Student: The target is Entamoeba profilin: MTWQEYVDVELIGSGYCKSAVIIGMDGTENAVSLHCHLEKNEIANLISLFGDSKKRQTGMKIKLKGTGCIIQYGGDRTITAMSEKEDEGFVIVKTKQVIIVATYGDYMKEEQCLLVVEKLADYLIQKGF

The starting design is a 63-residue minibinder: QPFDAAEFERALARFLELQRRYGKGGLPALSPEEKQEHIRLNYYLNEFEEDYDRWRAREEAAQ

Predicted starting complex, target first:
């Protein structure tokens, strides 16, 4: 399965992710859905957040998809955030080699989006990614 | 393609039906054709969501 198939089938196809992108730790977008492109500085910042727990505490601001977002949970492999407009939520999960970013909107629940993304992350880790 | 509120509402209803079935049984609950339909509907709704929100706001303001 290609990186794009992981995005399209496993994430978008679940119906619990509105958009998604899979980022390599080298800062490349390995795959991206419609409406989930991240700028290079946003990618670099995400990678740095996983390297320093002080940067990912609840209430800290990050920029995603060109918009200001507030971190709601910042764990060792999982970050959740909400846009300042509160119209789009973000689930961000790191594996060994990639960061999975998925969004959810009005027709989706955070917990189901998180479950879908973490299952894919567990699968990728098992495969050595 | 142009925005059509009736088409959007039909697509949303079908999307939610497939989402409910996925939520009960995961990927095996959907046929290969239904998985592709679900992906297409997800993208369609995402593309027109802003137009639909504006249309709904105009309809509510006209009430």
């Amino acid at each position: 399965m290609t990186w794009q198939e992981y995005v399209d089938v496993e994430l978008i196809g679940s119906g619990y992710c509105k958009s998604a992108v899979i980022i390599g730790m080298d800062g490349t977008e390995n795959a991206v859905s419609l409406h989930c492109h991240l700028e290079k500085n946003e990618i670099a910042n995400l990678i740095s957040l996983f390297g320093d727990s002080k940067k990912r505490q609840t209430g800290m601001k990050i920029k995603l998809k060109g918009t200001g977002c507030i971190i709601q949970y910042g764990g060792d492999r999982t970050i959740t955030a909400m846009s300042e407009k509160e119209d789009e939520g973000f689930v961000i999960v790191k594996t060994k080699q990639v960061i999975i970013v998925a969004t959810y909107g009005d027709y989706m629940k955070e917990e189901q989006c998180l479950l879908v993304v973490e299952k894919l992350a567990d699968y990728l880790i098992q495969k050595g990614f | 393609q142009p925005f059509d509120a009736a088409e959007f509402e039909r697509a949303l209803a079908r999307f939610l039906e497939l989402q409910r079935r996925y939520g009960k049984g995961g990927l095996p609950a959907l046929s290969p054709e239904e998985k592709q339909e679900h992906i297409r509907l997800n993208y369609y709704l995402n593309e027109f969501e802003e137009d639909y929100d504006r249309w709904r706001a105009r309809e509510e303001a006209a009430q």

How does it sit?

Tutor: All structures and outcomes here are computed rather than measured. The binder's first helix lies against target Ser14, Gly15, Tyr16 and Tyr107. Its second covers the target helix around Ile12 and Gly13 and reaches Lys18 on a strand.

Student: Taking that design as the reference, is it correct that Gln19→Met with His38→Asn outperforms it?

Tutor: No, the pair is predicted to underperform badly. Binder Gln19 hydrogen-bonds to the backbone of target Gly15 and Tyr107, and binder His38 to that of target Gly13. The variant cannot be placed reliably. Methionine lacks glutamine's hydrogen-bonding amide, but either mutation could be responsible.

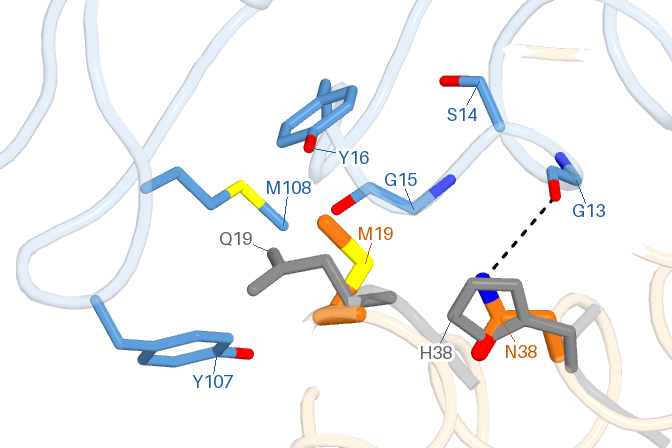
Gln19→Met and His38→Asn near target Gly13, Gly15 and Tyr107, with old side chains gray, new ones orange and target residues blue. In every panel, a dashed line is a polar contact in that particular model; the description keeps to bonds found in a majority of the models.

Student: Would Tyr22→Val hurt how this binder sticks?

Tutor: Yes, it's predicted to hurt this reference greatly. Tyr22, in the binder's first helix, rests against target Ser14 and Tyr16. With valine no dependable arrangement emerges, so this design may rely on the ring's broad surface.

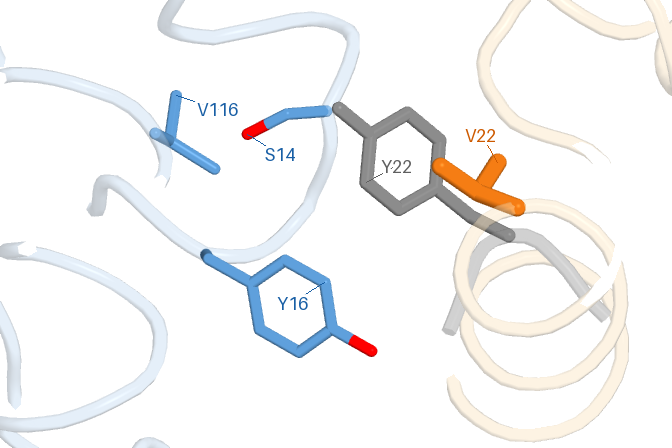
Tyr22→Val beside target Ser14 and Tyr16.

Student: Can Gln19→Asn with Tyr43→Pro be regarded as beneficial?

Tutor: No, it is modelled as highly detrimental, leaving the binder's placement uncertain. Binder Tyr43 hydrogen-bonds to target Asp8 and touches Ile12, Ser33 and Leu34. Proline could disrupt the second helix, while asparagine may be too short to reach Gln19's partners. This round cannot separate those effects.

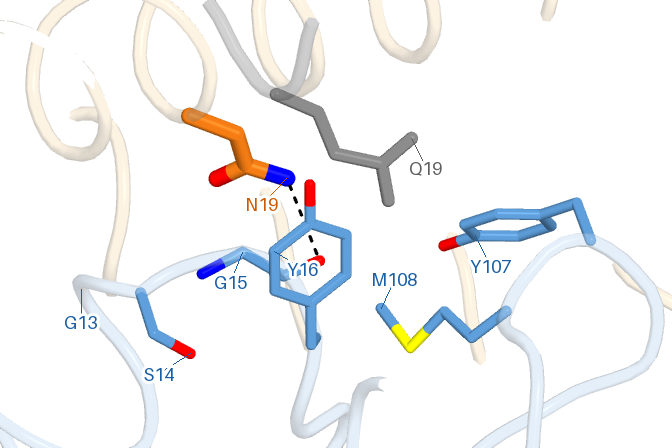
Gln19→Asn near target Gly15, Tyr16 and Tyr107.

Student: Is Leu12→Val deleterious to binding?

Tutor: Yes, severely so in the prediction. Leu12, in the binder's first helix, leans on target Tyr107, and the variant finds no convincing fit. Valine is also hydrophobic, but its shorter reach or lower helix preference may matter.

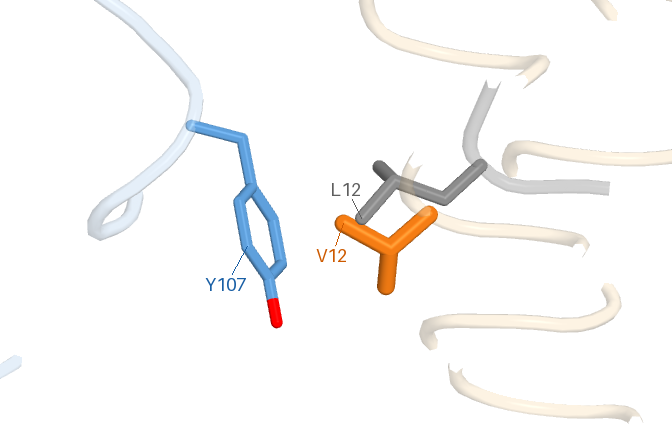
Leu12→Val beside target Tyr107.

Student: Does Gln19→Asn with Ile39→Gln favor or disfavor binding?

Tutor: It strongly disfavors predicted binding, and no trustworthy complex results. Ile39, in the binder's second helix, nestles against target Asp8, Val9, Ile12 and Gly13. Polar glutamine may suit that patch poorly, though shortening binder Gln19 could also explain the loss.

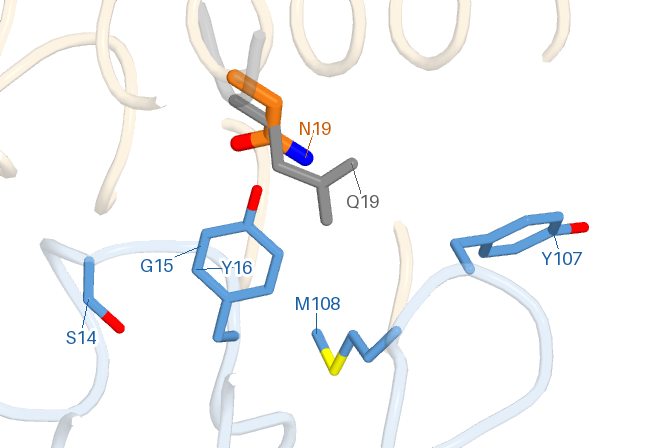
Gln19→Asn, overlaid on the reference's pose, near target Gly15, Tyr16 and Tyr107.

Student: Is it correct that Arg20→Asp with Glu49→Lys outperforms the reference?

Tutor: Correct, by a large predicted margin, and this becomes the reference. Glu49, in the binder's second helix, forms a salt bridge with target Lys18 but sits near the negative Asp106. Lysine instead pairs with target Asp106 and lies against it and Tyr107. Binder position 20, in the first helix, makes no lasting contact either way. Matching the target loop's charge is a plausible explanation, although neither mutation is tested alone.

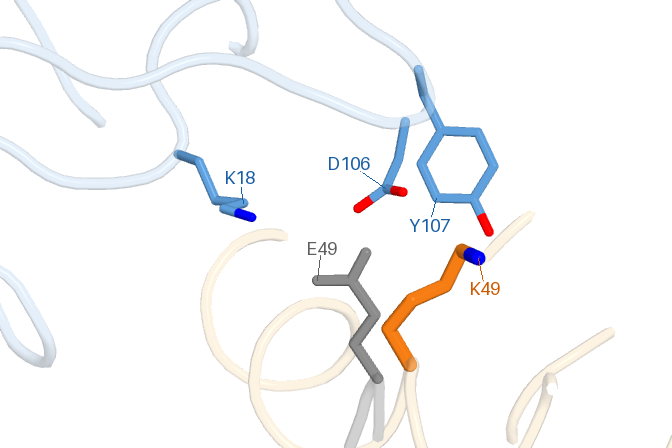
Glu49→Lys among target Lys18, Asp106 and Tyr107.

Student: Would Ile39→Tyr hurt binding?

Tutor: Yes, it's expected to hurt a lot. Tyrosine keeps target Asp8 and Ile12 but loses Gly13. Binder Tyr43 also gives up target Ser33 while gaining a hydrogen bond to the Leu34 backbone. The new ring may be too bulky for close seating against the target helix.

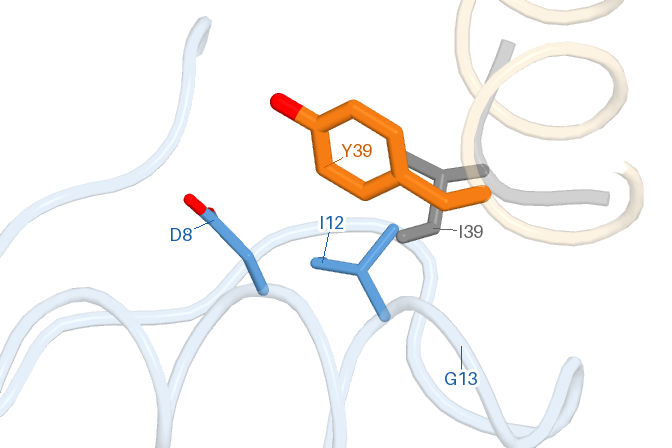
Ile39→Tyr against target Asp8, Ile12 and Gly13.

Student: Can His38→Ser be regarded as beneficial?

Tutor: Yes, it is computed to be beneficial, and it joins the reference. Serine, on the binder's second helix, preserves histidine's hydrogen bond to the target Gly13 backbone and also settles against that residue. Glycine has no side chain, so a small hydrogen-bonding partner can probably approach closely.

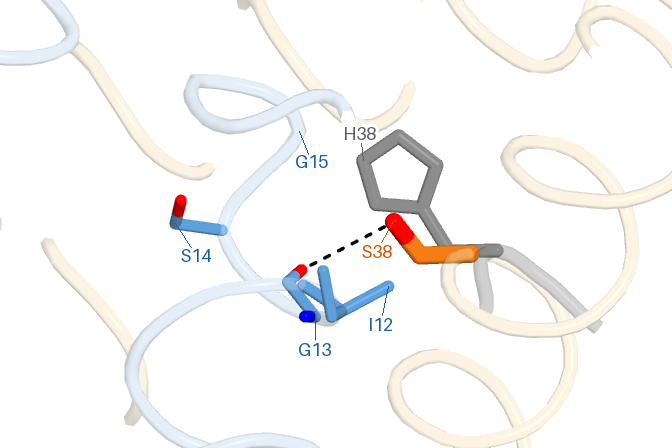
His38→Ser beside target Ile12, Gly13 and Ser14.

Student: Is Arg56→Lys deleterious?

Tutor: No, it is predicted to be neutral, and the reference stands. This second-helix position keeps its positive charge, and neither side chain consistently reaches the target.

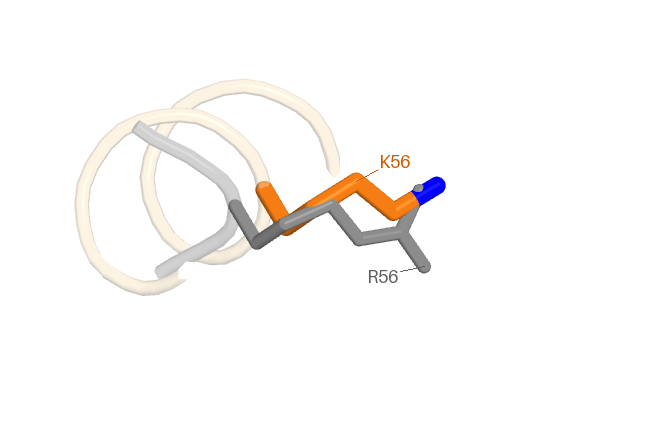
Arg56→Lys, with no target residue close enough to draw.

Student: Comment on whether Phe15→Tyr favors or disfavors binding.

Tutor: It does neither in the model, so phenylalanine stays. Both rings reach from the first helix to target Gly15. Tyrosine adds a hydrogen bond to that backbone and contact with target Tyr107. However, binder Ile39 loses target Gly13, binder Tyr43 loses target Ile12, and binder Asn42 trades a hydrogen bond to the target's Ile12 backbone for one to Lys18's. Gains and losses appear to cancel.

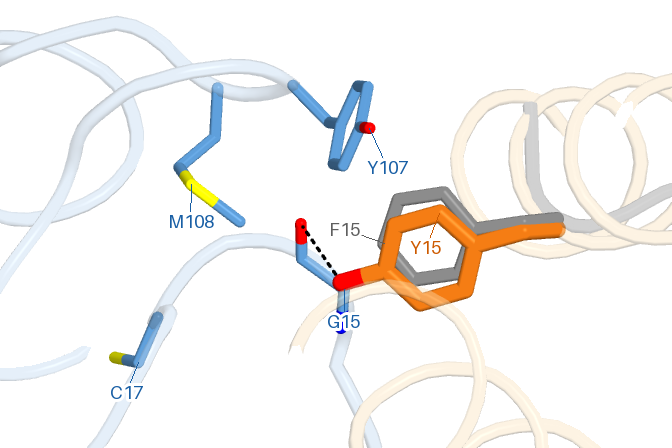
Phe15→Tyr near target Gly15 and Tyr107.

Student: Is it correct that Tyr43→Phe outperforms the reference?

Tutor: No, it is predicted to underperform. The ring still meets target Ile12 and Leu34, but no longer Ser33. Binder Ser38 also loses its hold on target Gly13, and binder Asn42 its hydrogen bond to target Ile12. The hydroxyl may help position the second helix, even without a steady hydrogen bond to the target in this reference.

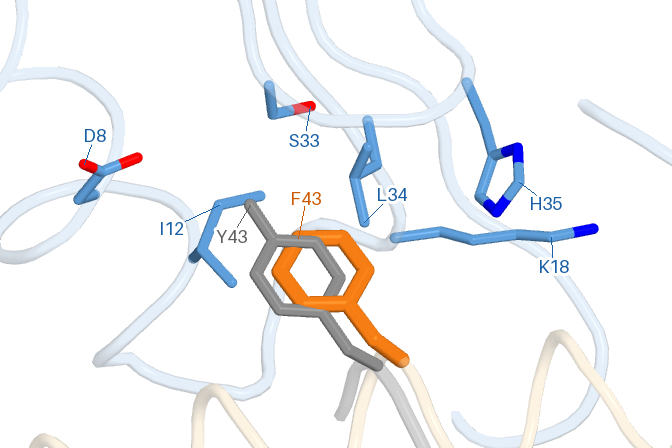
Tyr43→Phe near target Ile12, Ser33 and Leu34.

Student: Would Tyr22→Val hurt the present reference?

Tutor: No, it is actually predicted to help, and it is carried forward. Valine retains contact with target Ser14 and Tyr16, and binder Gln19 gains a backbone hydrogen bond to target Tyr16. The same mutation fares very poorly in the starting design. Perhaps the intervening mutations secure the interface enough for a smaller side chain to serve.

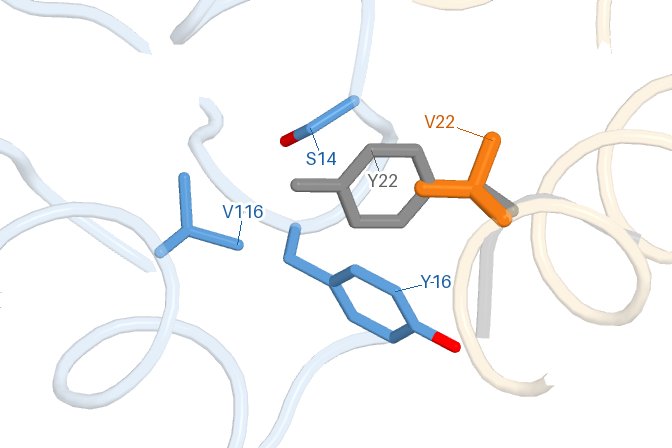
Tyr22→Val next to target Ser14 and Tyr16.

Student: Can Phe15→Met with Leu27→Pro be considered beneficial?

Tutor: No, it is modelled as very detrimental, with no reliable placement. Binder Phe15 covers target Gly15, while Leu27, in the binder's loop, touches target Glu10 and Ser14. Losing the flat ring, constraining the loop with proline, or both could be the cause.

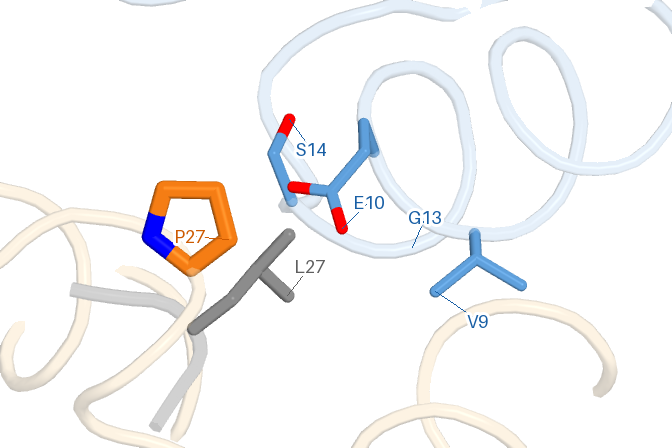
Leu27→Pro near target Glu10 and Ser14.

Student: Is Asp20→Tyr with Val22→Asn deleterious?

Tutor: Yes, the predicted loss is large. Binder Asp20 only grazes target Tyr16, and tyrosine there finds no regular partner. Binder Asn22 exchanges valine's packing for hydrogen bonds to the target's Gly13 and Ser14 backbone. Binder Gln19, Leu27 and Ser38 also lose packing against target Gly15, Glu10 and Gly13, respectively. The new bonds may not repay the lost fit, though either mutation could contribute.

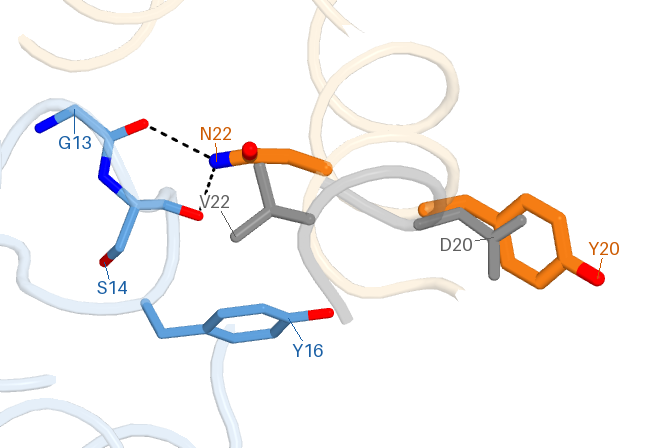
Val22→Asn and Asp20→Tyr near target Gly13, Ser14 and Tyr16.

Student: Does Gln36→Phe favor or disfavor binding?

Tutor: It is expected to do neither, so the reference is unchanged. Gln36, in the binder's second helix, just brushes target Val9, and phenylalanine makes no persistent contact. Extra hydrophobic surface seems to offer little without a partner.

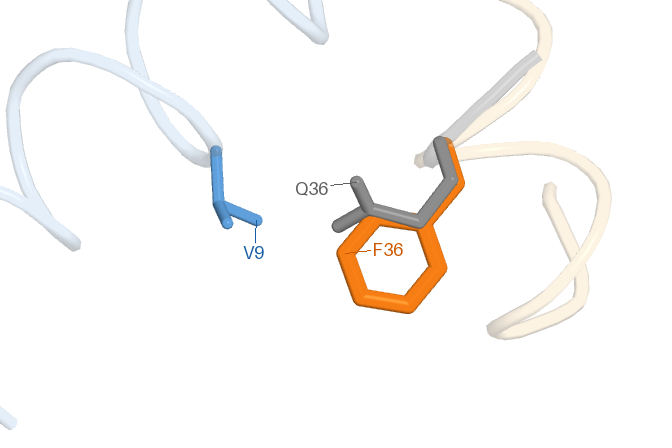
Gln36→Phe near target Val9.

Student: Is it correct that Ser38→Arg outperforms the reference?

Tutor: No, its predicted binding is far poorer. Serine's snug, hydrogen-bonded contact with target Gly13 gives way to an uncertain complex. Long, charged arginine probably cannot fit so near the target backbone.

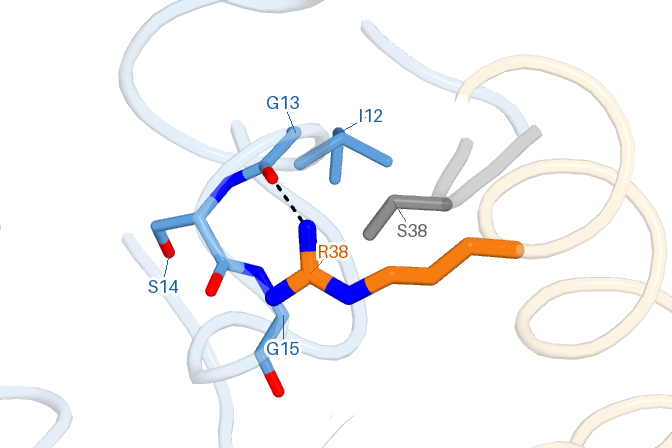
Ser38→Arg beside target Ile12, Gly13 and Ser14.

Student: Which design ranks best overall?

Tutor: The one carrying Arg20→Asp, Tyr22→Val, His38→Ser and Glu49→Lys, which has a confidently modelled interface and is predicted to bind far better than the start: QPFDAAEFERALARFLELQDRVGKGGLPALSPEEKQESIRLNYYLNEFKEDYDRWRAREEAAQ

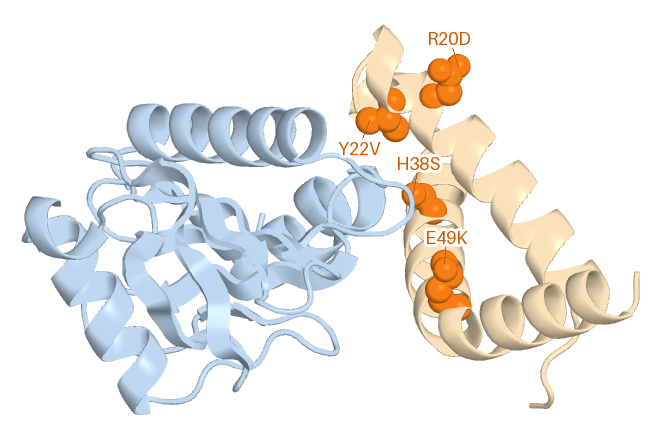
The final complex, with the target pale blue, the binder pale orange and side chains that differ from the start as orange spheres.

Student: What does this target want from a binder?

Tutor: The predictions favor hydrogen bonds to its exposed backbone, surrounded by close packing. Binder Gln19, Ser38, Asn42 and Asn46 supply those bonds, although Gln19 changes only alongside other residues and the asparagines are never varied.

For packing, they favor binder Leu12 against target Tyr107, an aromatic ring at binder position 15 over target Gly15, and binder Ile39 and Tyr43 around target Ile12. Valine suits binder position 22 once the other retained mutations are present. Near target Asp106, a positive side chain at binder position 49 appears preferable, with the caveat that it arrives together with Asp20. Binder positions 36 and 56 tolerate the substitutions tried.

In the binder, the predictions argue against arginine at 38, tyrosine at 39, shortening Leu12 and removing Tyr43's hydroxyl. Less directly, the paired mutations warn against replacing Gln19, putting proline at contact sites, and placing polar amides at packing positions 22 and 39.